# Side-chain replacements in a minibinder against RaiA

The target is RaiA, a ribosome-associated translation inhibitor from the Bacteroidota/Chlorobiota group. The site runs along its C-terminal helical stretch, where lysines and arginines alternate with hydrophobic patches, and takes in a neighbouring loop.

Target sequence: MNITIQGTNLELTPELRAFVEEKLQDTLPAFGKMNLDPVRFAIELERTSNHHRKDEMLYRAEANVSVPGRLIRVEETSPDLQQAIVKMKETLFREVRTWREKQIDRKRQGAREAKALFNNREEE

Starting binder, 93 residues: DRYERRFLREIYDVKYEIIDAFFEIARRFRRAYRRNNRRRMREYLRVAGRLLALLESLFDDYDDPELNSIKNQYGSELERVYRRLERLVRRAQ

Here is the predicted structure of the unmutated complex.
């Protein structure tokens, strides 16, 4: 599993890195039996101020996941960093499943388009 | 587990749709060949090539023993058919 993690305005402790990696491993079932060799996970964690509440911190967890033919980007925020990471993981899981379904639909459409090209002709 | 079984069945269905389309194209190529229709021969060869590429991309995306058995059963046969069609187009030039 090819993972990179970056932090902005926060410290990436070994414990935090391990937590992120654990949550990304929780997304692997969404890939099913796909070959994961080309898949790359780029994670960004950021601490920032809440625009609506000056004394409150917001954490942003972003995943950019490179898959064949696409970059899947998800982003979640929370006043609690671990919660932001968990929400990011849950959203990523759903987006990977959606991407897989679309990938299969495109291949099916390709086969049907080839057949339709010849079905519309009075051929020989 | 239920989700994955259903998804694998869809992959199987798509693979068979591609294979079916490929053999239909090969049949149409043979009719064009008998009628010495070079333009249709080249057109059918291009479509057959696209279908093979589509099938190969599906195999490359999944590393699964059941899916690999389909690859082994049809992969070399379809390639042999394609190369024969390709040779016939070149000789008809």
């Amino acid at each position: 599993m090819n993972i990179t993690i970056q932090g902005t305005n926060l410290e990436l402790t070994p414990e935090l890195r391990a937590f992120v990696e654990e949550k990304l491993q929780d997304t692997l079932p969404a890939f099913g039996k796909m070959n994961l060799d080309p898949v790359r996970f780029a994670i960004e964690l950021e601490r920032t101020s809440n625009h609506h509440r000056k004394d409150e911190m917001l954490y942003r967890a972003e995943a950019n996941v490179s898959v064949p033919g696409r970059l899947i980007r998800v982003e979640e925020t929370s006043p609690d960093l671990q919660q932001a990471i968990v929400k990011m993981k849950e959203t990523l899981f759903r987006e990977v499943r959606t991407w897989r379904e679309k990938q299969i639909d495109r291949k099916r459409q390709g086969a049907r388009e080839a057949k339709a090209l010849f079905n519309n002709r009075e051929e020989e | 587990d239920r989700y994955e079984r259903r998804f694998l069945r869809e992959i199987y269905d798509v693979k068979y749709e591609i294979i079916d389309a490929f053999f239909e194209i090969a049949r149409r190529f043979r009719r064009a060949y008998r009628r010495n229709n070079r333009r249709r021969m080249r057109e059918y060869l291009r479509v057959a090539g696209r279908l093979l590429a589509l099938l190969e991309s599906l195999f490359d995306d999944y590393d699964d023993p059941e899916l690999n058995s389909i690859k082994n059963q049809y992969g070399s046969e379809l390639e042999r058919v394609y190369r024969r069609l390709e040779r016939l187009v070149r000789r008809a030039q």

All structures and binding effects here are computed predictions, not experimental findings.

The binder lays two helices along the site. At one end, its Tyr3, Glu4 and Phe7 meet target Arg97, Arg100, Glu101 and Ile104, while its residues 61 to 64 follow the target loop from Lys33 to Asn35. In the middle, binder Val14, Leu54 and Leu58 surround target Lys107. At the far end, both helices close around target Phe118. Each mutant is built on and compared with the template, meaning the best design so far.

## Tyr3Phe and Glu4Leu

With the starting template as the baseline, Tyr3Phe plus Glu4Leu sharply lowers predicted affinity. Binder Tyr3 packs against target Arg97 and hydrogen-bonds to Glu101, while binder Glu4 bonds to the target's Lys33 backbone and pairs with its Arg100. Neither new side chain can make those polar links, which may explain the loss, but the mutant cannot be placed reliably on the target.

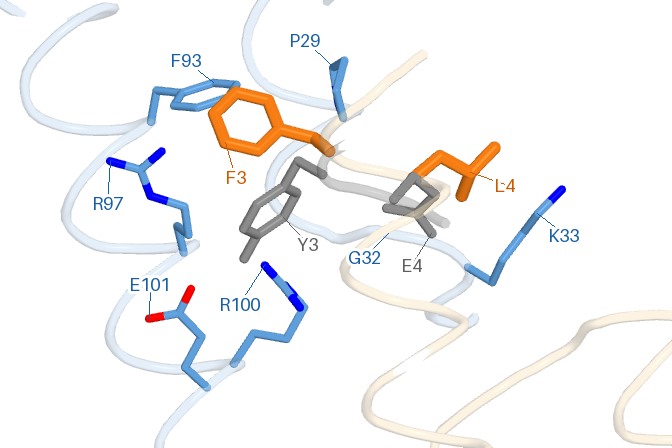
Tyr3Phe and Glu4Leu, with old side chains gray, new ones orange, and target residues including Lys33, Arg97, Arg100 and Glu101 blue. These views use one predicted model apiece and draw its polar contacts as dashes; only those that persist from model to model count as bonds in the text.

## Phe7Ile

Phe7Ile takes predicted binding down from the template. The ring spans target Arg100 and Ile104, whereas isoleucine reaches only Ile104. Despite some new contacts elsewhere, binder Tyr3 and Glu4 lose their links to target Glu101 and Arg100, so the ring probably helps seat this whole end.

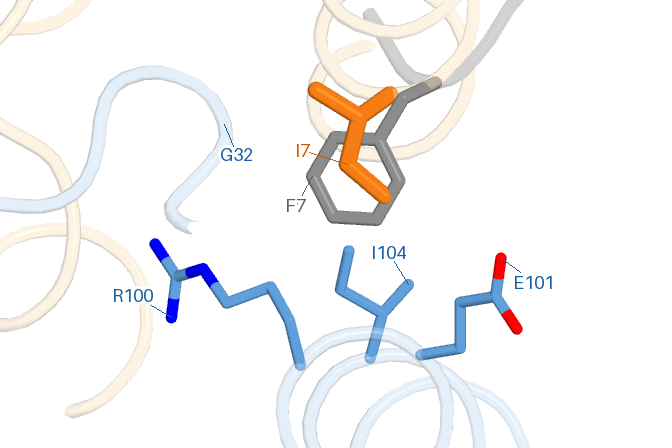
Phe7Ile beside target Arg100, Glu101 and Ile104.

## Lys15Ala

The binder with Lys15Ala is predicted to outbind the template. Neither residue at this first-helix position makes a steady target contact, so the interface offers no explanation. Alanine's preference for helices, or less positive charge near a basic site, might contribute. This mutant becomes the template.

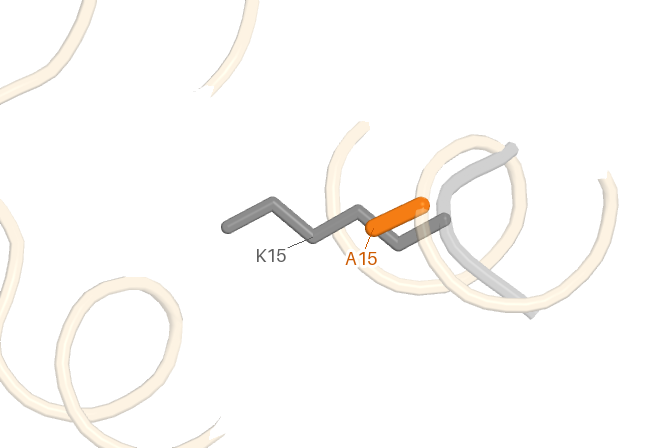
Lys15Ala, with no target residue near enough to draw.

## Arg35Tyr and Val47Leu

With Arg35Tyr and Val47Leu in place, the modelled binder appears to match the template. Binder position 35 gives up a glancing contact with target Glu124. On the second helix, the longer Leu47 settles against target Leu117, which valine only brushes. The added packing brings no net benefit, and the template stays.

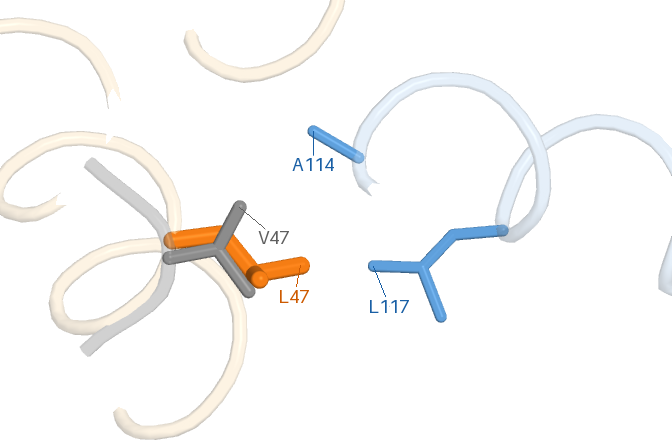
Val47Leu beside target Ala114 and Leu117.

## Glu17Met and Asp63Ser

Glu17Met plus Asp63Ser keeps predicted affinity at the template's level. Binder position 17 trades salt bridges with target Arg108 and Arg112 for packing against Arg108 and Ala111, possibly an even exchange. In the binder's loop, Ser63 retains the main-chain hydrogen bond to target Lys33. Neither replacement is kept.

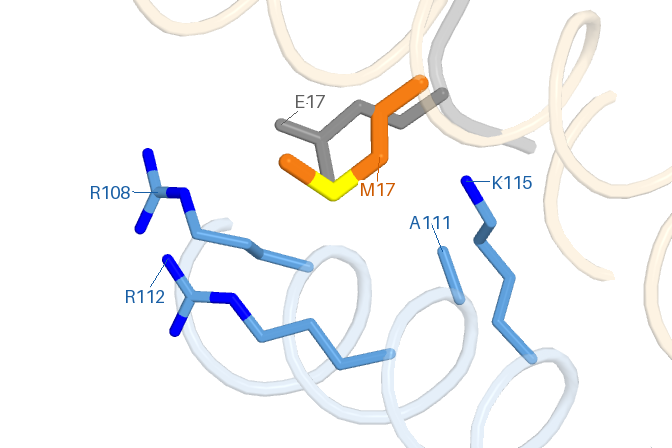
Glu17Met among target Arg108, Ala111, Arg112 and Lys115.

## Tyr3Val and Leu54Ile

Tyr3Val with Leu54Ile sends predicted binding below the template's. Valine scarcely reaches target Arg97 and cannot hydrogen-bond to Glu101, while binder Ile54 preserves the contacts with target Lys107 and Gly110. The missing tyrosine is the likelier cause, although the two are not tested separately.

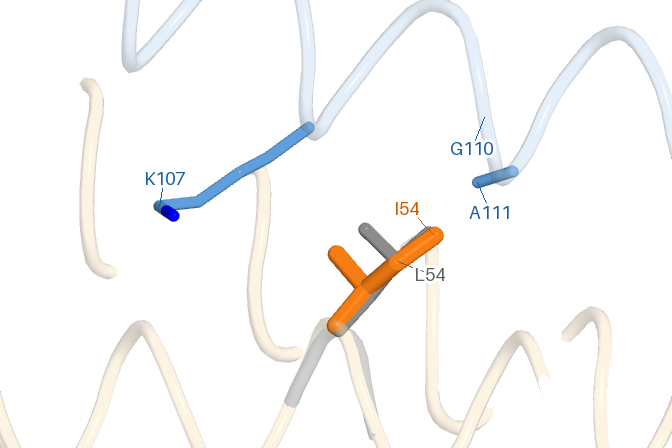
Leu54Ile beside target Lys107, Gly110 and Ala111.

## Arg40Lys and Asp61Leu

The binder with Arg40Lys and Asp61Leu is computed to match the template, which stays. Binder Arg40 lies against target Arg121 and Glu124, and lysine drops both contacts, including the close approach of like charges. Binder Leu61 keeps the backbone bond to target Asn35 but exchanges a salt bridge with target Lys107 for packing against Pro68.

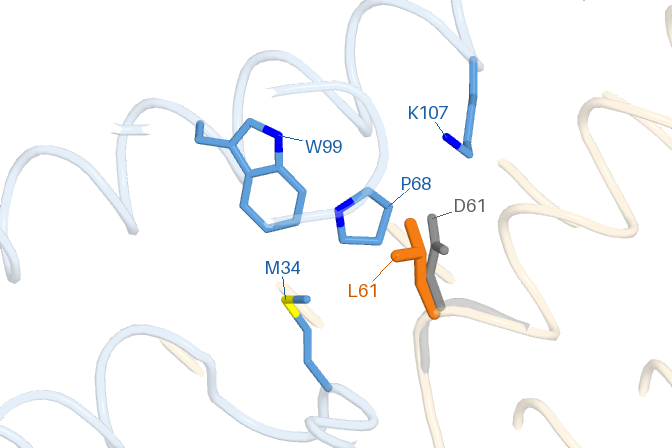
Asp61Leu among target Met34, Pro68, Trp99 and Lys107.

## Leu8Met and Ala21Tyr

With Leu8Met and Ala21Tyr in the first helix, predicted binding appears level with the template. Methionine rests against target Lys33 as leucine does, and tyrosine adds target Ala111 to the existing Lys115 contact. Other contacts form, but binder Val14 loses target Lys107. The extra bulk seems tolerated, and is not carried forward.

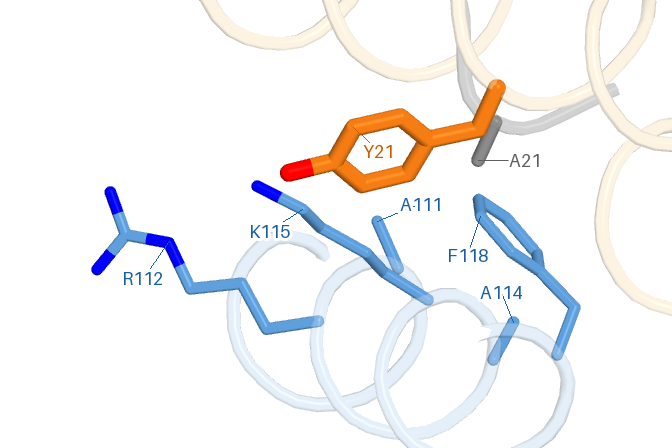
Ala21Tyr near target Ala111, Lys115 and Phe118.

## Arg40Trp

Relative to the template, Arg40Trp leaves predicted affinity at baseline and is not kept. The indole lies against target Leu117 instead of Arg121 and Glu124. Any relief of charge repulsion may be offset by losing arginine's contacts, or this position may simply matter little.

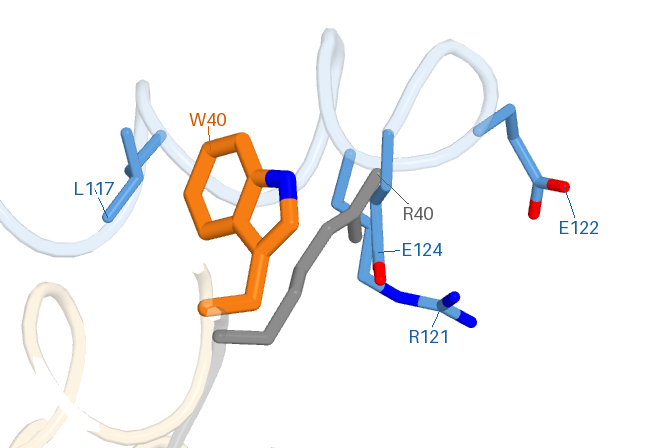
Arg40Trp near target Leu117, Arg121 and Glu124.

## Arg40Asn and Asp60Asn

Arg40Asn and Asp60Asn leave computed binding flat, so the template stands. Binder Asn40 turns the like-charge encounter with target Arg121 into a hydrogen bond, while position 60 only grazes target Asn35 either way. Given the lysine and tryptophan mutants, binder position 40 looks permissive.

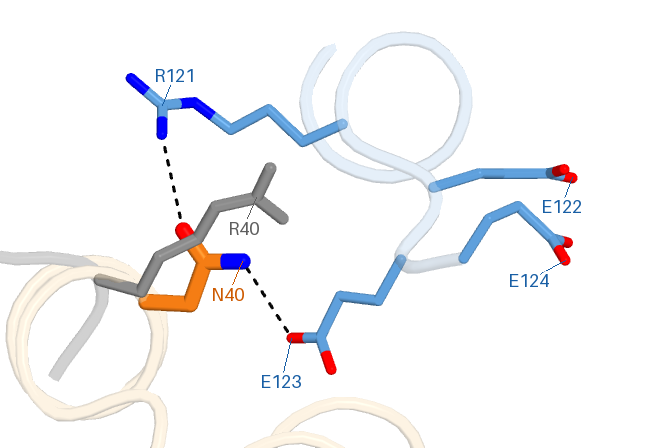
Arg40Asn near target Arg121, Glu122, Glu123 and Glu124.

## Glu24Leu and Arg28Asn

The binder with Glu24Leu and Arg28Asn is expected to outbind the template. On the first helix, Leu24 contacts target Lys115 as well as Phe118. Binder Asn28 stays against that ring but lacks arginine's hydrogen bond to its backbone. Elsewhere, binder Arg40 no longer crowds target Arg121.

Leucine plausibly suits an aromatic ring and a lysine's hydrocarbon stem better than glutamate does, but the credit belongs to the pair. Both enter the template.

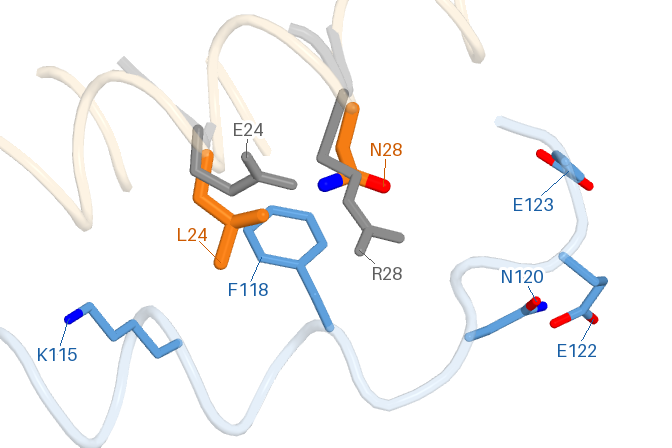
Glu24Leu and Arg28Asn around target Lys115 and Phe118.

## Asp63Thr

With Asp63Thr in place, the binder appears to equal the template in predicted affinity. Threonine keeps the main-chain bond to target Lys33, adds another hydrogen bond to that backbone and touches target Asn35. Binder Asp61 meanwhile loses target Met34, perhaps cancelling the gain. The template is unchanged.

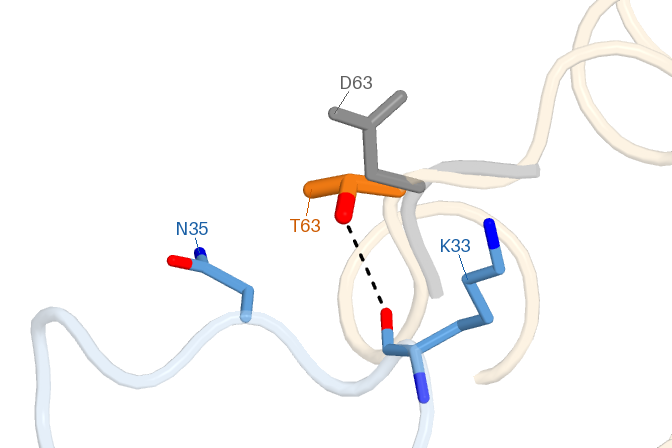
Asp63Thr beside target Lys33 and Asn35.

## Glu43His

Glu43His holds predicted affinity at the template's baseline and is not adopted. Both side chains only skim target Leu117 from the second helix, which suggests a peripheral position.

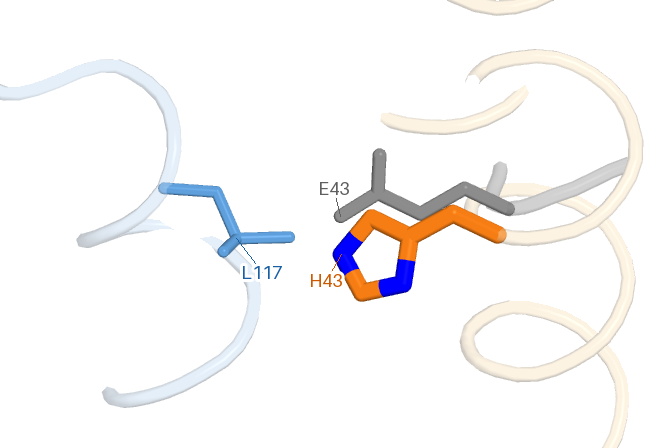
Glu43His beside target Leu117.

## Ile11Leu and Leu54Asp

Ile11Leu with Leu54Asp moves predicted binding up from the template. Locally, contact shrinks: binder Leu11 hardly reaches target Ile104, and binder Asp54 keeps target Lys107 but loses Gly110. Binder Asp61 also loses its salt bridge to that lysine. In return, binder Glu4 and Leu51 gain packing against target Lys33 and Ala111, respectively, and binder Tyr62 hydrogen-bonds to target Arg100.

A carboxylate may suit this basic surface even without a salt bridge, or the helices may settle differently. The contacts do not decide the matter, and both replacements join the template.

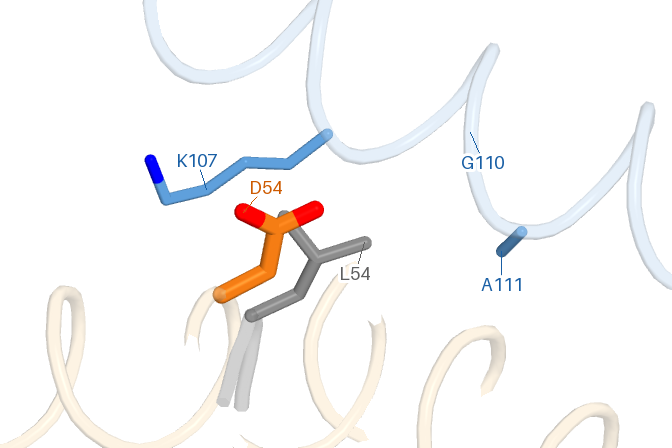
Leu54Asp beside target Lys107, Gly110 and Ala111.

## Glu17Met and Asp63Thr

The binder with Glu17Met and Asp63Thr is predicted to match the template. Methionine again swaps salt bridges to target Arg108 and Arg112 for packing against Arg108 and Ala111. Threonine bonds to the target's Lys33 backbone, where aspartate now makes only slight contact. Once more these positions accept different chemistry without net gain, and neither change is kept.

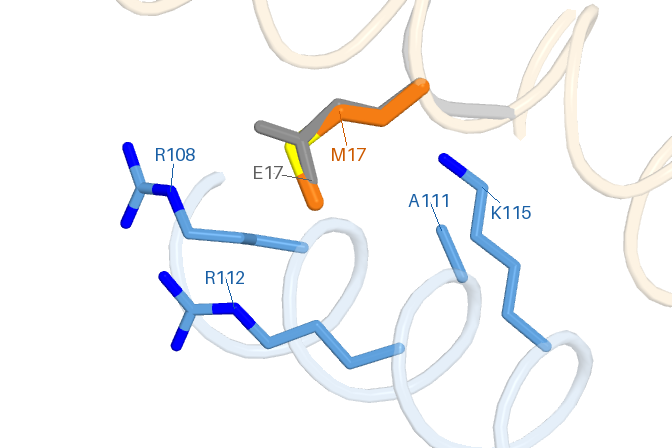
Glu17Met facing target Arg108, Ala111, Arg112 and Lys115.

## Leu45Ala and Tyr62Asn

With Leu45Ala and Tyr62Asn in place, the modelled binder appears to underperform the template. Binder Tyr62 lies across target Lys33 and Met34 and hydrogen-bonds to Arg100, a span the short asparagine cannot cover. Binder Glu4 and Leu8 also lose their packing against target Lys33. That points to the tyrosine, though binder Leu45, which has no steady target contact, could matter for the fold.

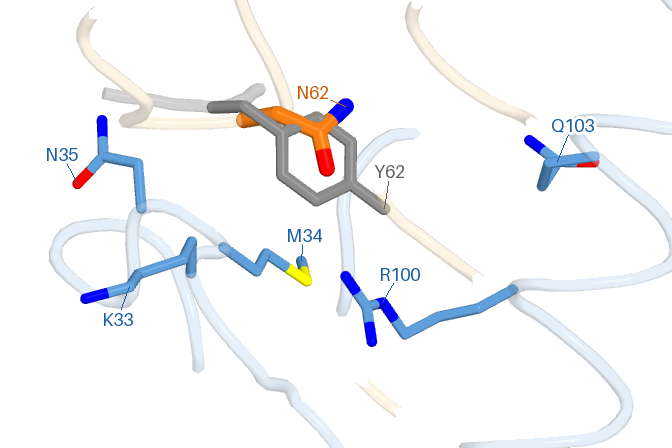
Tyr62Asn among target Lys33, Met34, Asn35 and Arg100.

## Glu43His on the updated template

Against the updated template, Glu43His again keeps predicted affinity at baseline. Histidine now packs properly against target Leu117, but binder Ile25 and Tyr44 lose target Phe118. Contact seems merely redistributed, and the replacement is left out.

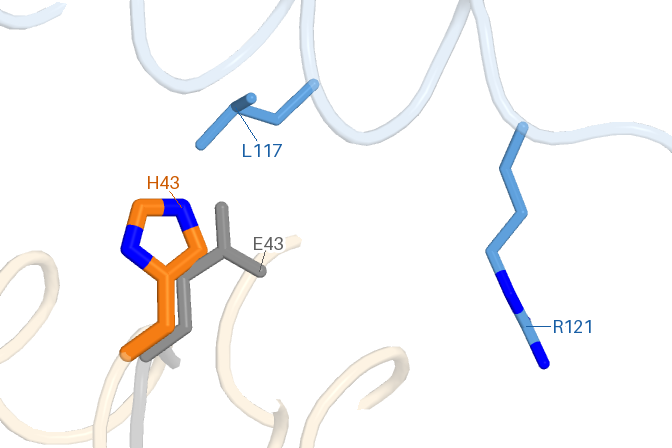
Glu43His near target Leu117 and Arg121.

## Ile25Val and Tyr44Ile

Ile25Val and Tyr44Ile leave modelled binding flat, and the template stays. Both smaller side chains still reach target Phe118, although valine loses target Ala114. Binder Asn28, Arg40 and Val47 make new contacts with that phenylalanine, so the neighbours may compensate for the lost bulk.

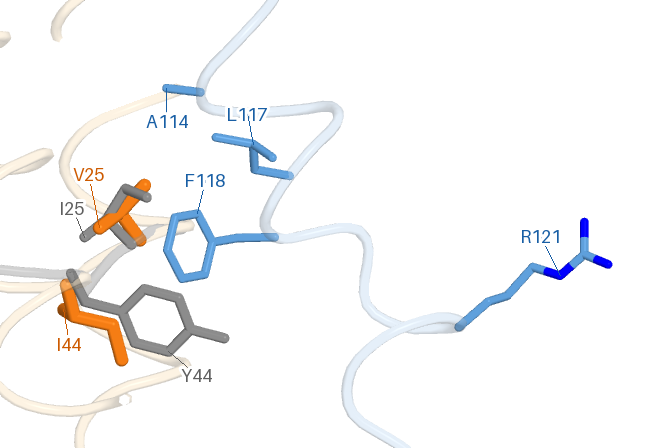
Ile25Val and Tyr44Ile around target Ala114, Leu117 and Phe118.

## Val14Asp and Leu58Asp

The binder with Val14Asp and Leu58Asp is predicted to underperform the template. Both aspartates form salt bridges, binder Asp14 with target Arg108 and binder Asp58 with target Lys107. However, position 14 loses its packing against target Lys107, and binder Glu17 loses its hold on target Arg108. Probably the acids compete for that arginine, and stripping water from two carboxylates costs more than the bridges repay. Neither is kept.

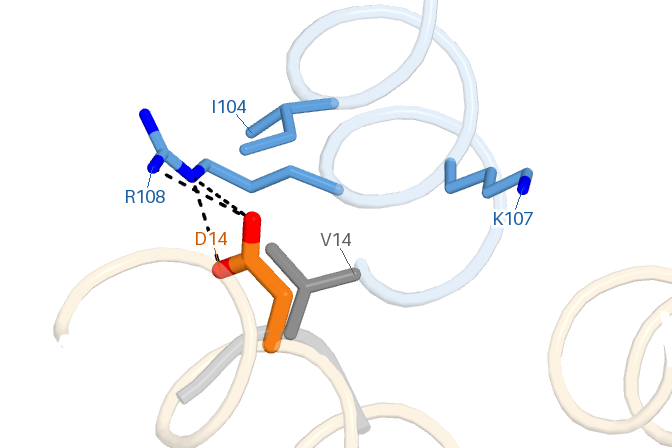
Val14Asp beside target Ile104, Lys107 and Arg108.

## The final design: Ile11Leu, Lys15Ala, Glu24Leu, Arg28Asn and Leu54Asp

The best design carries these five replacements. It is predicted to bind far better than the starting binder, with a confidently modelled interface.

Final sequence: DRYERRFLRELYDVAYEIIDAFFLIARNFRRAYRRNNRRRMREYLRVAGRLLADLESLFDDYDDPELNSIKNQYGSELERVYRRLERLVRRAQ

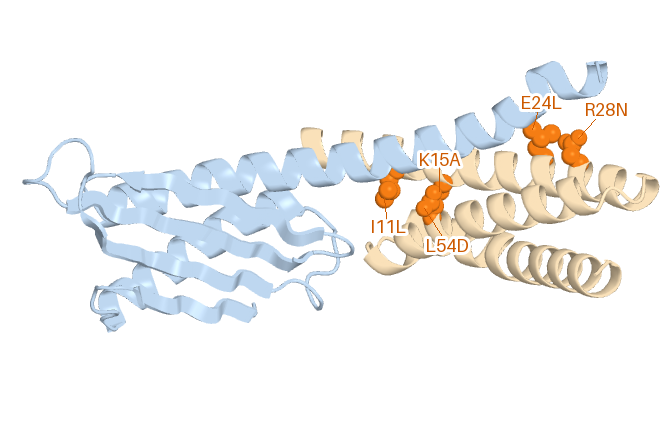
The final complex, with the target pale blue, the binder pale orange and side chains that differ from the start as orange spheres.

## What RaiA wants from a binder

Near the target loop, the predictions favor aromatic reach combined with specific polar links. Binder Tyr3 bonds to target Glu101, binder Glu4 and Tyr62 connect target Lys33 with Arg100, and binder Phe7 covers target Arg100 and Ile104. Every mutant that alters one of these four is predicted to bind worse, although only Phe7 is replaced alone.

In the middle, the predictions favor hydrophobic side chains at binder positions 14 and 58, against the stems of target Lys107 and Arg108. They also favor binder Asp54 together with Leu11, and alanine over lysine at position 15, outside the contact surface. Around target Phe118, the preferred arrangement is binder Leu24 with Asn28, backed by hydrophobic residues at 25 and 44 whose exact size seems flexible. Binder positions 17, 40, 43 and 63 accept the alternatives tried without predicted gain.

The predictions argue against shrinking the aromatic anchors, removing the polar groups at binder positions 3 and 4 together, or turning both 14 and 58 into acids. Even on so basic a surface, a new salt bridge need not be worth the packing it displaces.